The target is a putative penicillinase repressor from Mycobacterium, possibly a single domain of it. Its binding site combines a helical face with a neighbouring patch of strands and a loop rich in basic residues.

Target sequence: MSGAHGLGELEAEIMTVMWDNEHPATVRDVLAALERDAAYTTVMTVMDNLHRKGLLTRERFGKAFHYRPVWSREEYTARLMRDVLAASDNHEAVFTHFVSQMSAEEARSLQAVWRRHTRHGT

Starting minibinder, 66 residues: SSEDEELQEQLVYYANLFMNTEDPEEKREYARKVAEAAEKILQDPDSPYYDNAEYVYEDMKEELRQ

In the starting model, binder helix 1 lay against target T42, T45, D48 and N49. A binder loop and the beginning of helix 3 met target R58, R60, K63, A64 and F65, and helix 3 continued across target R28, Y40, T41 and M44. All structures and effects described here are model predictions, untested by experiment. Each step mutated the parent, meaning the best binder design up to that point.

## Step 1: A15->Q and D46->E

Binder A15, in helix 1, rested against target T45, while D46 in the binder loop made a backbone hydrogen bond to target R60. With both mutated, computed binding went down, and the starting design remained the parent. E46 kept the backbone bond, and Q15 contacted target T41 as well as T45. Glutamine may have crowded the helical face, although the two mutations were not separated.

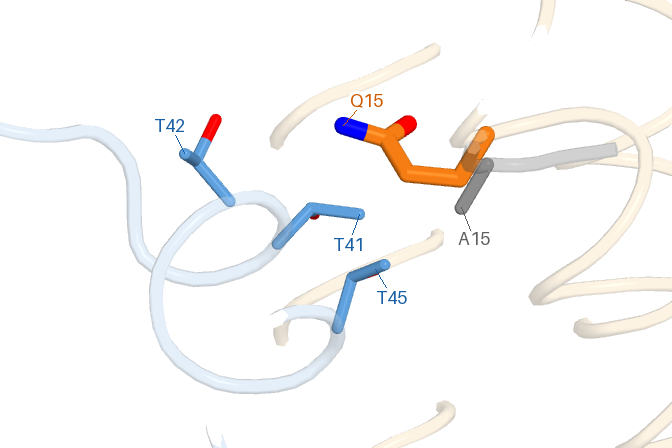
A15->Q near target T41, T42 and T45, with the old side chain in gray, the new one in orange and target residues in blue. The close-ups each come from a single predicted structure, whose polar contacts are dashed; the description keeps to bonds found in a majority of the models.

## Step 2: D59->E

Binder D59, in helix 3, hydrogen-bonded to the backbone of target Y40 and T41, and both bonded to and packed against the T41 side chain. The mutant scored above the parent and replaced it. E59 retained the hydrogen bonds and now lay against target A39 and Y40, though binder A15 lost its packing on target T45 and binder N16 its bond to target N49. Y40 and T41 begin a target helix, where exposed backbone NH groups typically welcome a carboxylate. The longer glutamate probably reached them with better geometry.

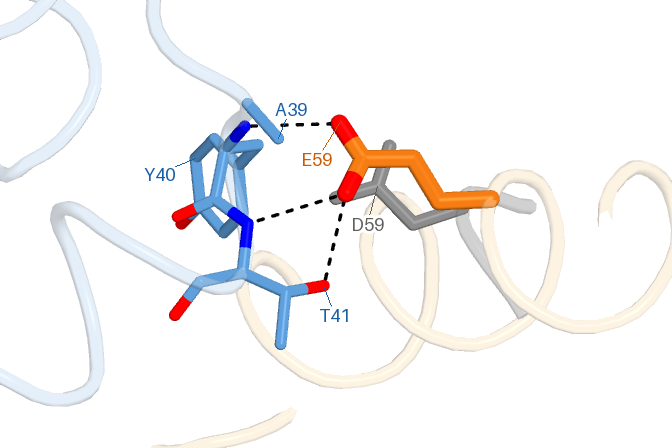
D59->E beside target A39, Y40 and T41.

## Step 3: E5->K and P45->K

In the parent, E5 of helix 1 only grazed target R58, and loop residue P45 only grazed target K63. The double mutant scored about level with the parent and was not kept. K5 found no stable partner, K45 remained marginal to target K63, and binder Y49 lost its hydrogen bond to target R58. Both mutated positions seemed too peripheral to matter much.

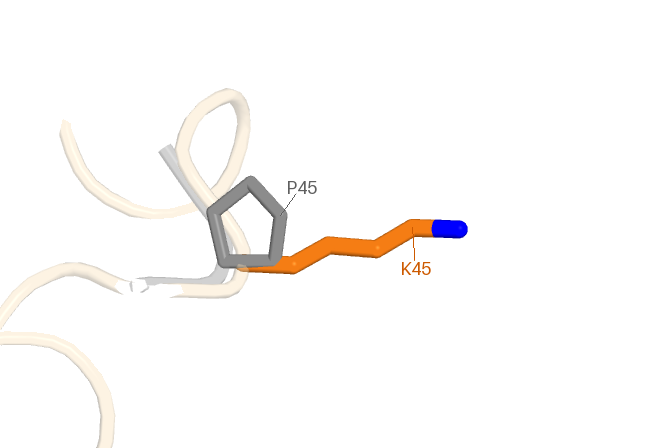
P45->K, with no target residue near enough to be drawn.

## Step 4: E59->R

This mutation reversed the charge of the binder residue that bonded to target Y40 and T41. Computed binding dropped sharply, so E59 stayed. R59 had no lasting contact with the target, and binder Y55 lost its hydrogen bond to target R28. An arginine side chain cannot accept hydrogen bonds from backbone NH groups, which likely accounted for much of the loss.

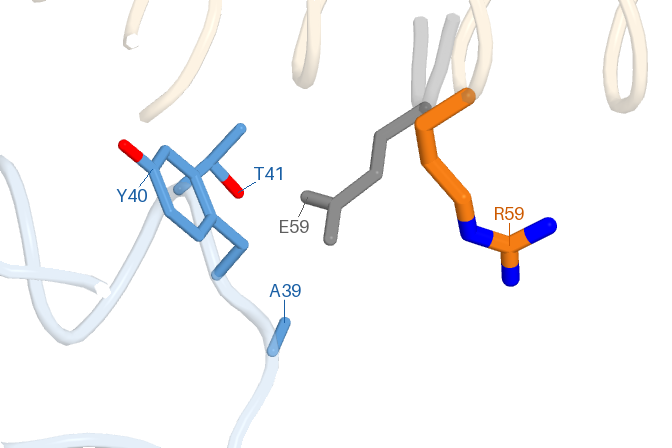
E59->R with target A39, Y40 and T41.

## Step 5: Y50->T

Binder Y50, early in helix 3, leaned on target K63. Threonine left computed binding essentially unchanged, and the parent was retained. T50 still packed against K63 and added a hydrogen bond between their backbones, while binder D51 gained contact with target A64. The aromatic ring appeared to be dispensable.

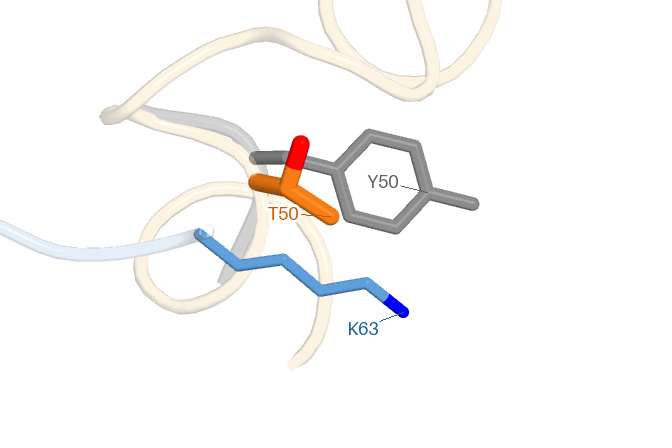
Y50->T next to target K63.

## Step 6: Y55->S

In helix 3, binder Y55 hydrogen-bonded to target R28 and packed against target R28 and Y40. The serine variant scored on a par with the parent and was set aside. S55 kept the bond to R28 and the contact with Y40, and binder P48 gained a backbone bond with target A64. A small hydroxyl side chain apparently covered most of the tyrosine's role.

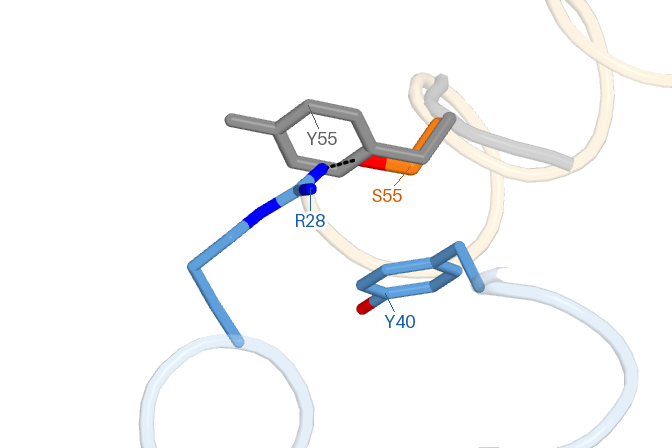
Y55->S with target R28 and Y40.

## Step 7: L11->A and D51->P

Binder L11, in helix 1, brushed target M44, while D51 in helix 3 packed against target K63 and bonded to it backbone to backbone. Computed binding held steady, and neither mutation was carried forward. A11 had no steady target contact. P51, which lacks a backbone NH, lost the bond but packed against target K63 and A64, as binder Y50 lost its packing on K63. In helix 1, E9 formed a salt bridge with target R52, and A15 and N16 recovered their contacts with target T45 and N49. Gains and losses may have cancelled.

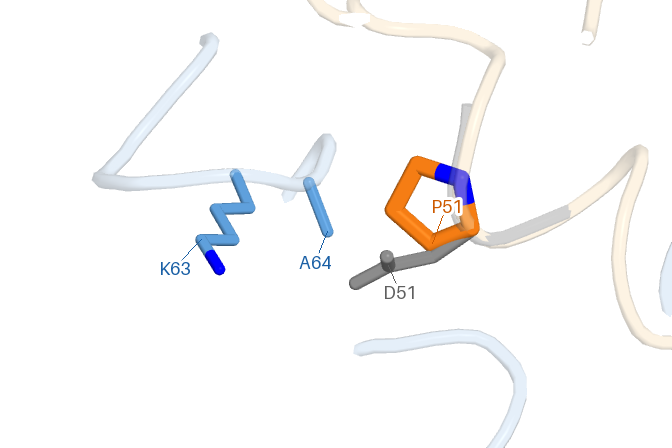
D51->P beside target K63 and A64.

## Step 8: P48->D

P48 of the binder loop sat against target R60 and F65. The mutant scored much like the parent, which stayed in place. The new aspartate kept that packing and added a salt bridge to R60, and binder N16 regained its bond to target N49. However, binder Y50 lost its packing on target K63, D51 its backbone bond to K63, and N52 its packing on target Y40. These losses may have offset the new charge pair.

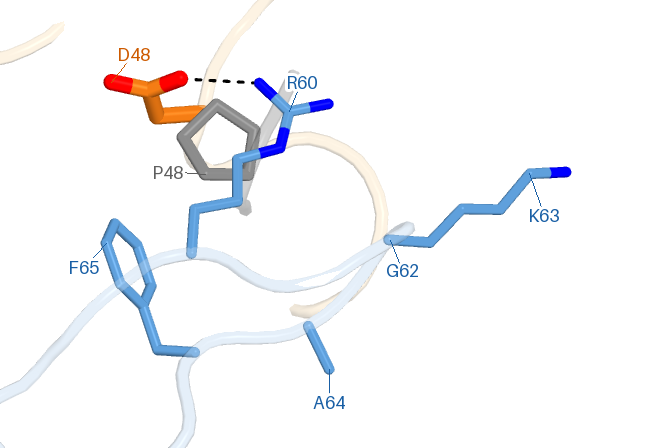
P48->D among target R60, G62, K63, A64 and F65.

## Step 9: L11->A

Binder L11, with its faint contact to target M44, was now shortened on its own. Computed binding hardly moved, and the leucine was retained. A11 made no stable target contact, while binder V56 picked up target M44 and binder D51 picked up target A64. The leucine seemed to add little to the interface.

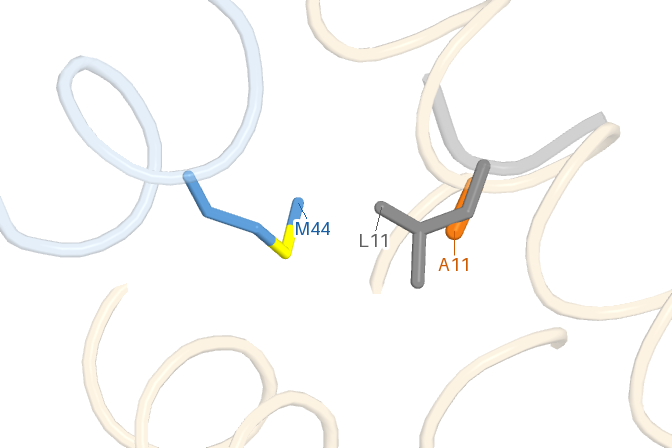
L11->A near target M44.

## Step 10: Y50->D

An acid replaced the binder tyrosine that rested on target K63. This variant scored about even with the parent and was not adopted. Like threonine, D50 packed against K63 and bonded to it through the backbone, and binder D51 again reached target A64. No salt bridge to the lysine appeared, consistent with a contact that depends little on side-chain identity.

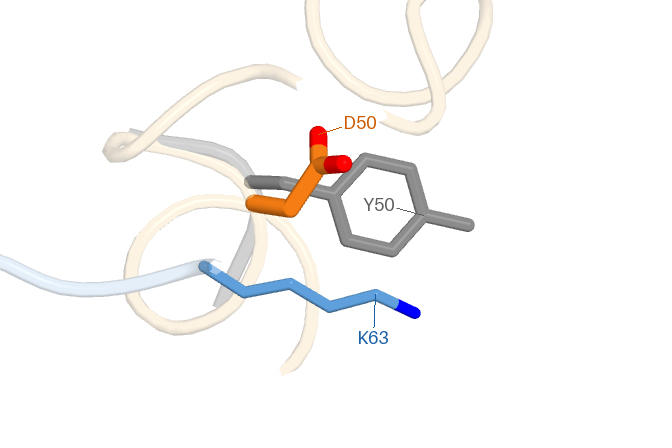
Y50->D next to target K63.

## Step 11: Y50->L and E59->Y

Binder Y50 contacted target K63, and E59 engaged target A39, Y40 and T41. The double mutant scored far below the parent and was discarded. L50 behaved like the earlier replacements at that position, but Y59 held no steady contact with the target. Binder D51 gained a salt bridge to target R28 and packing on target A64. Given the tolerance of position 50, loss of the glutamate's hydrogen bonds was the likelier cause.

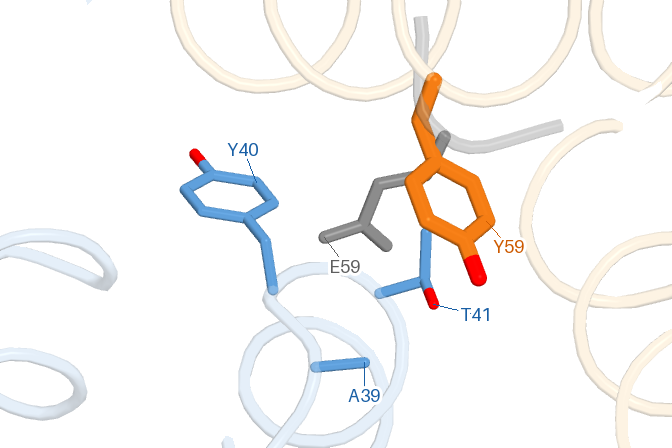
E59->Y with target A39, Y40 and T41.

## Step 12: E59->P

Proline took the place of the binder glutamate bonded to target Y40 and T41. Computed binding went down, and the parent stood. P59 made no stable target contact, although binder L11 and V56 gained packing on target M44 and binder D51 on target A64. The missing carboxylate again offered an explanation, with the added packing perhaps softening the loss.

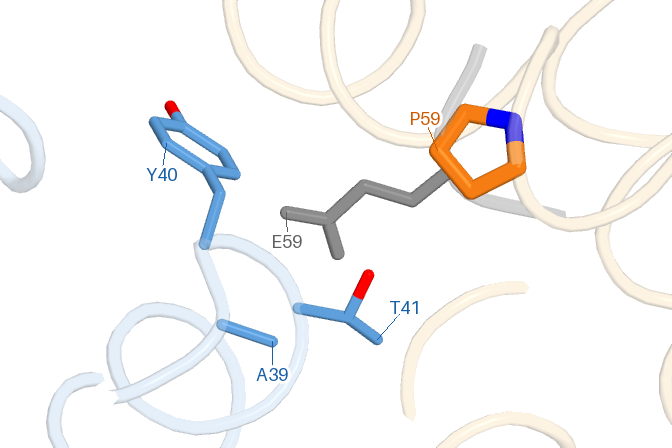
E59->P beside target A39, Y40 and T41.

## Step 13: A15->E

In the parent, A15 made only light contact with target T41 and T45. Computed binding fell steeply with glutamate, so alanine was kept. The binder could not be placed on the target with confidence, leaving no contacts to interpret. Together with step 1, this suggested that a long polar side chain fits poorly here, and partly burying a charge could have added to the cost.

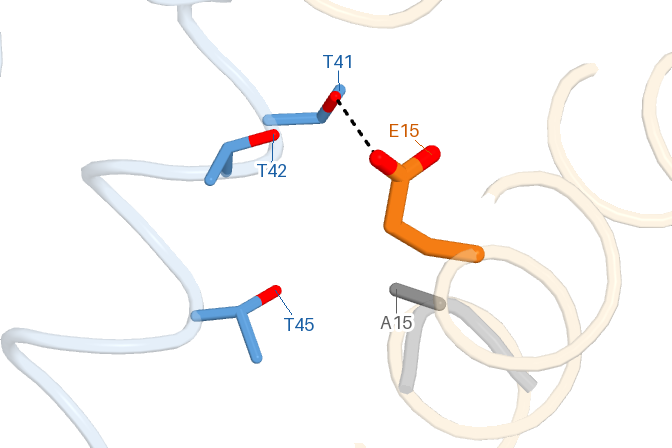
A15->E near target T41, T42 and T45.

## Step 14: S47->Y

Binder S47, in the loop, skimmed target R60, G62 and K63. The tyrosine variant scored below the parent and was dropped. Y47 kept only a slight contact with K63, while binder A15 and N16 regained target T45 and N49. The contacts did not explain the decline; possibly the bulky ring disturbed the loop's shape.

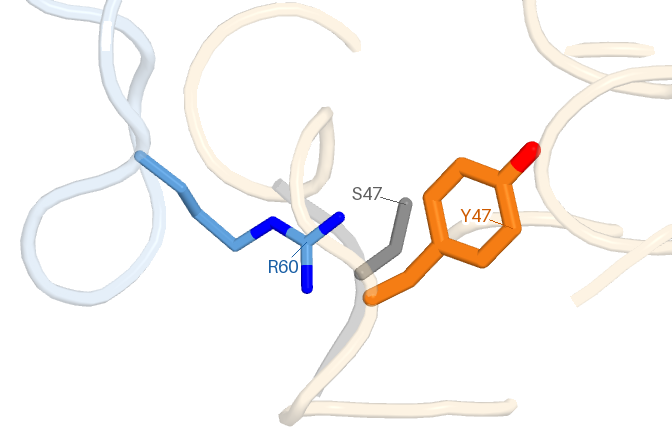
S47->Y with target R60.

## Step 15: P45->W and D46->E

In the binder loop, P45 lay at the fringe of target K63 and D46 made its backbone bond to target R60. Computed binding was about the same, and the pair was not kept. W45 remained just as marginal, and E46 preserved the bond, as expected of a backbone interaction. This tolerance of E46 pointed to Q15 as the more probable liability in step 1.

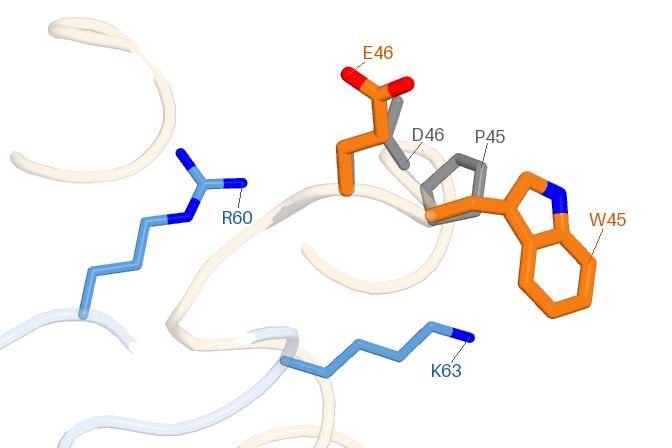
D46->E and P45->W with target R60 and K63.

## Step 16: M19->L and N52->D

Binder M19, in helix 1, packed against target T42 and T45. Binder N52, in helix 3, hydrogen-bonded to target Y40 and packed against target Y40 and M44. Computed binding went up, and the double mutant became the parent. L19 and D52 kept the same contacts, while binder A15 and N16 re-engaged target T45 and N49. Leucine may have seated helix 1 better, and aspartate may have been a stronger acceptor for the Y40 hydroxyl. Neither was tried alone, so the gain could only be credited to the pair.

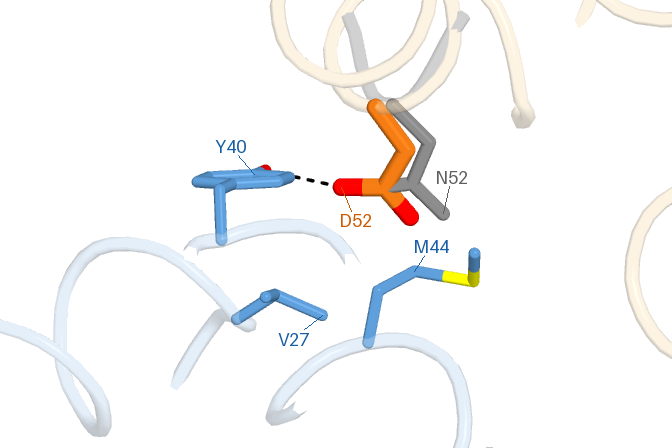
N52->D among target V27, Y40 and M44.

## Step 17: N16->Y and E59->L

Binder N16 hydrogen-bonded to target N49, and binder E59 to target Y40 and T41. The variant scored far below the new parent and was rejected. Y16 merely brushed target T45, and L59 scarcely reached Y40 and T41. Binder A15 lost its packing on T45, and binder V56 and M60 theirs on T41, although L19 gained T41 and both L11 and V56 gained target M44. Removing hydrogen bonds from both helices probably drove the loss, with each mutation's share unresolved.

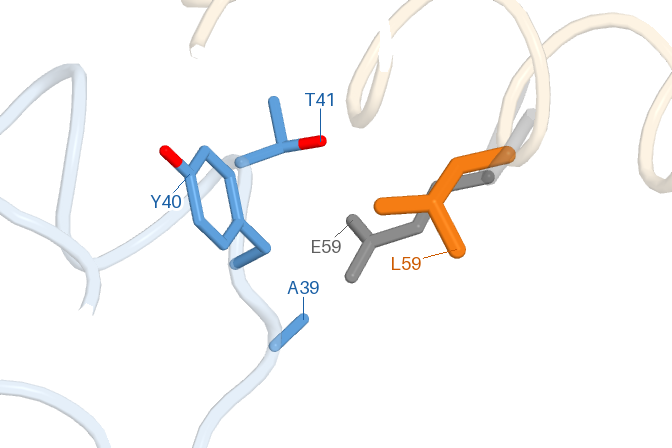
E59->L beside target A39, Y40 and T41.

## What the predictions favor

The best design came from step 16. It carried D59->E, M19->L and N52->D, scored above the starting design and had a confidently predicted interface.

Final sequence: SSEDEELQEQLVYYANLFLNTEDPEEKREYARKVAEAAEKILQDPDSPYYDDAEYVYEEMKEELRQ

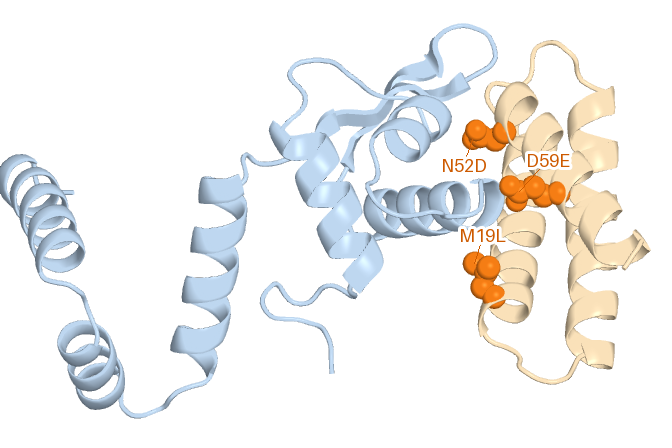
The whole final complex, with the target in pale blue, the binder in pale orange and side chains that differ from the start as orange spheres.

The predictions most clearly favor a carboxylate at binder position 59, bonded to the start of the target helix at Y40 and T41, with glutamate preferred over aspartate. Around it, binder V56 and M60 supply nonpolar packing on target T41, and a hydroxyl at position 55 reaches target R28. Binder D52, against target Y40 and M44, and L19, against target T42 and T45, are favored as a pair. Helix 1 appears to need a small residue at position 15, with V12 resting on target D48 and N16 bonding to target N49.

Near target R60 and K63, much of the hydrogen bonding involves backbone. Binder positions 45, 46, 48, 50 and 51 tolerated the substitutions tried, and even an added salt bridge brought no predicted gain. The predictions argue against a bulky ring at binder position 47, a long polar or acidic side chain at 15, and giving up the acid at 59.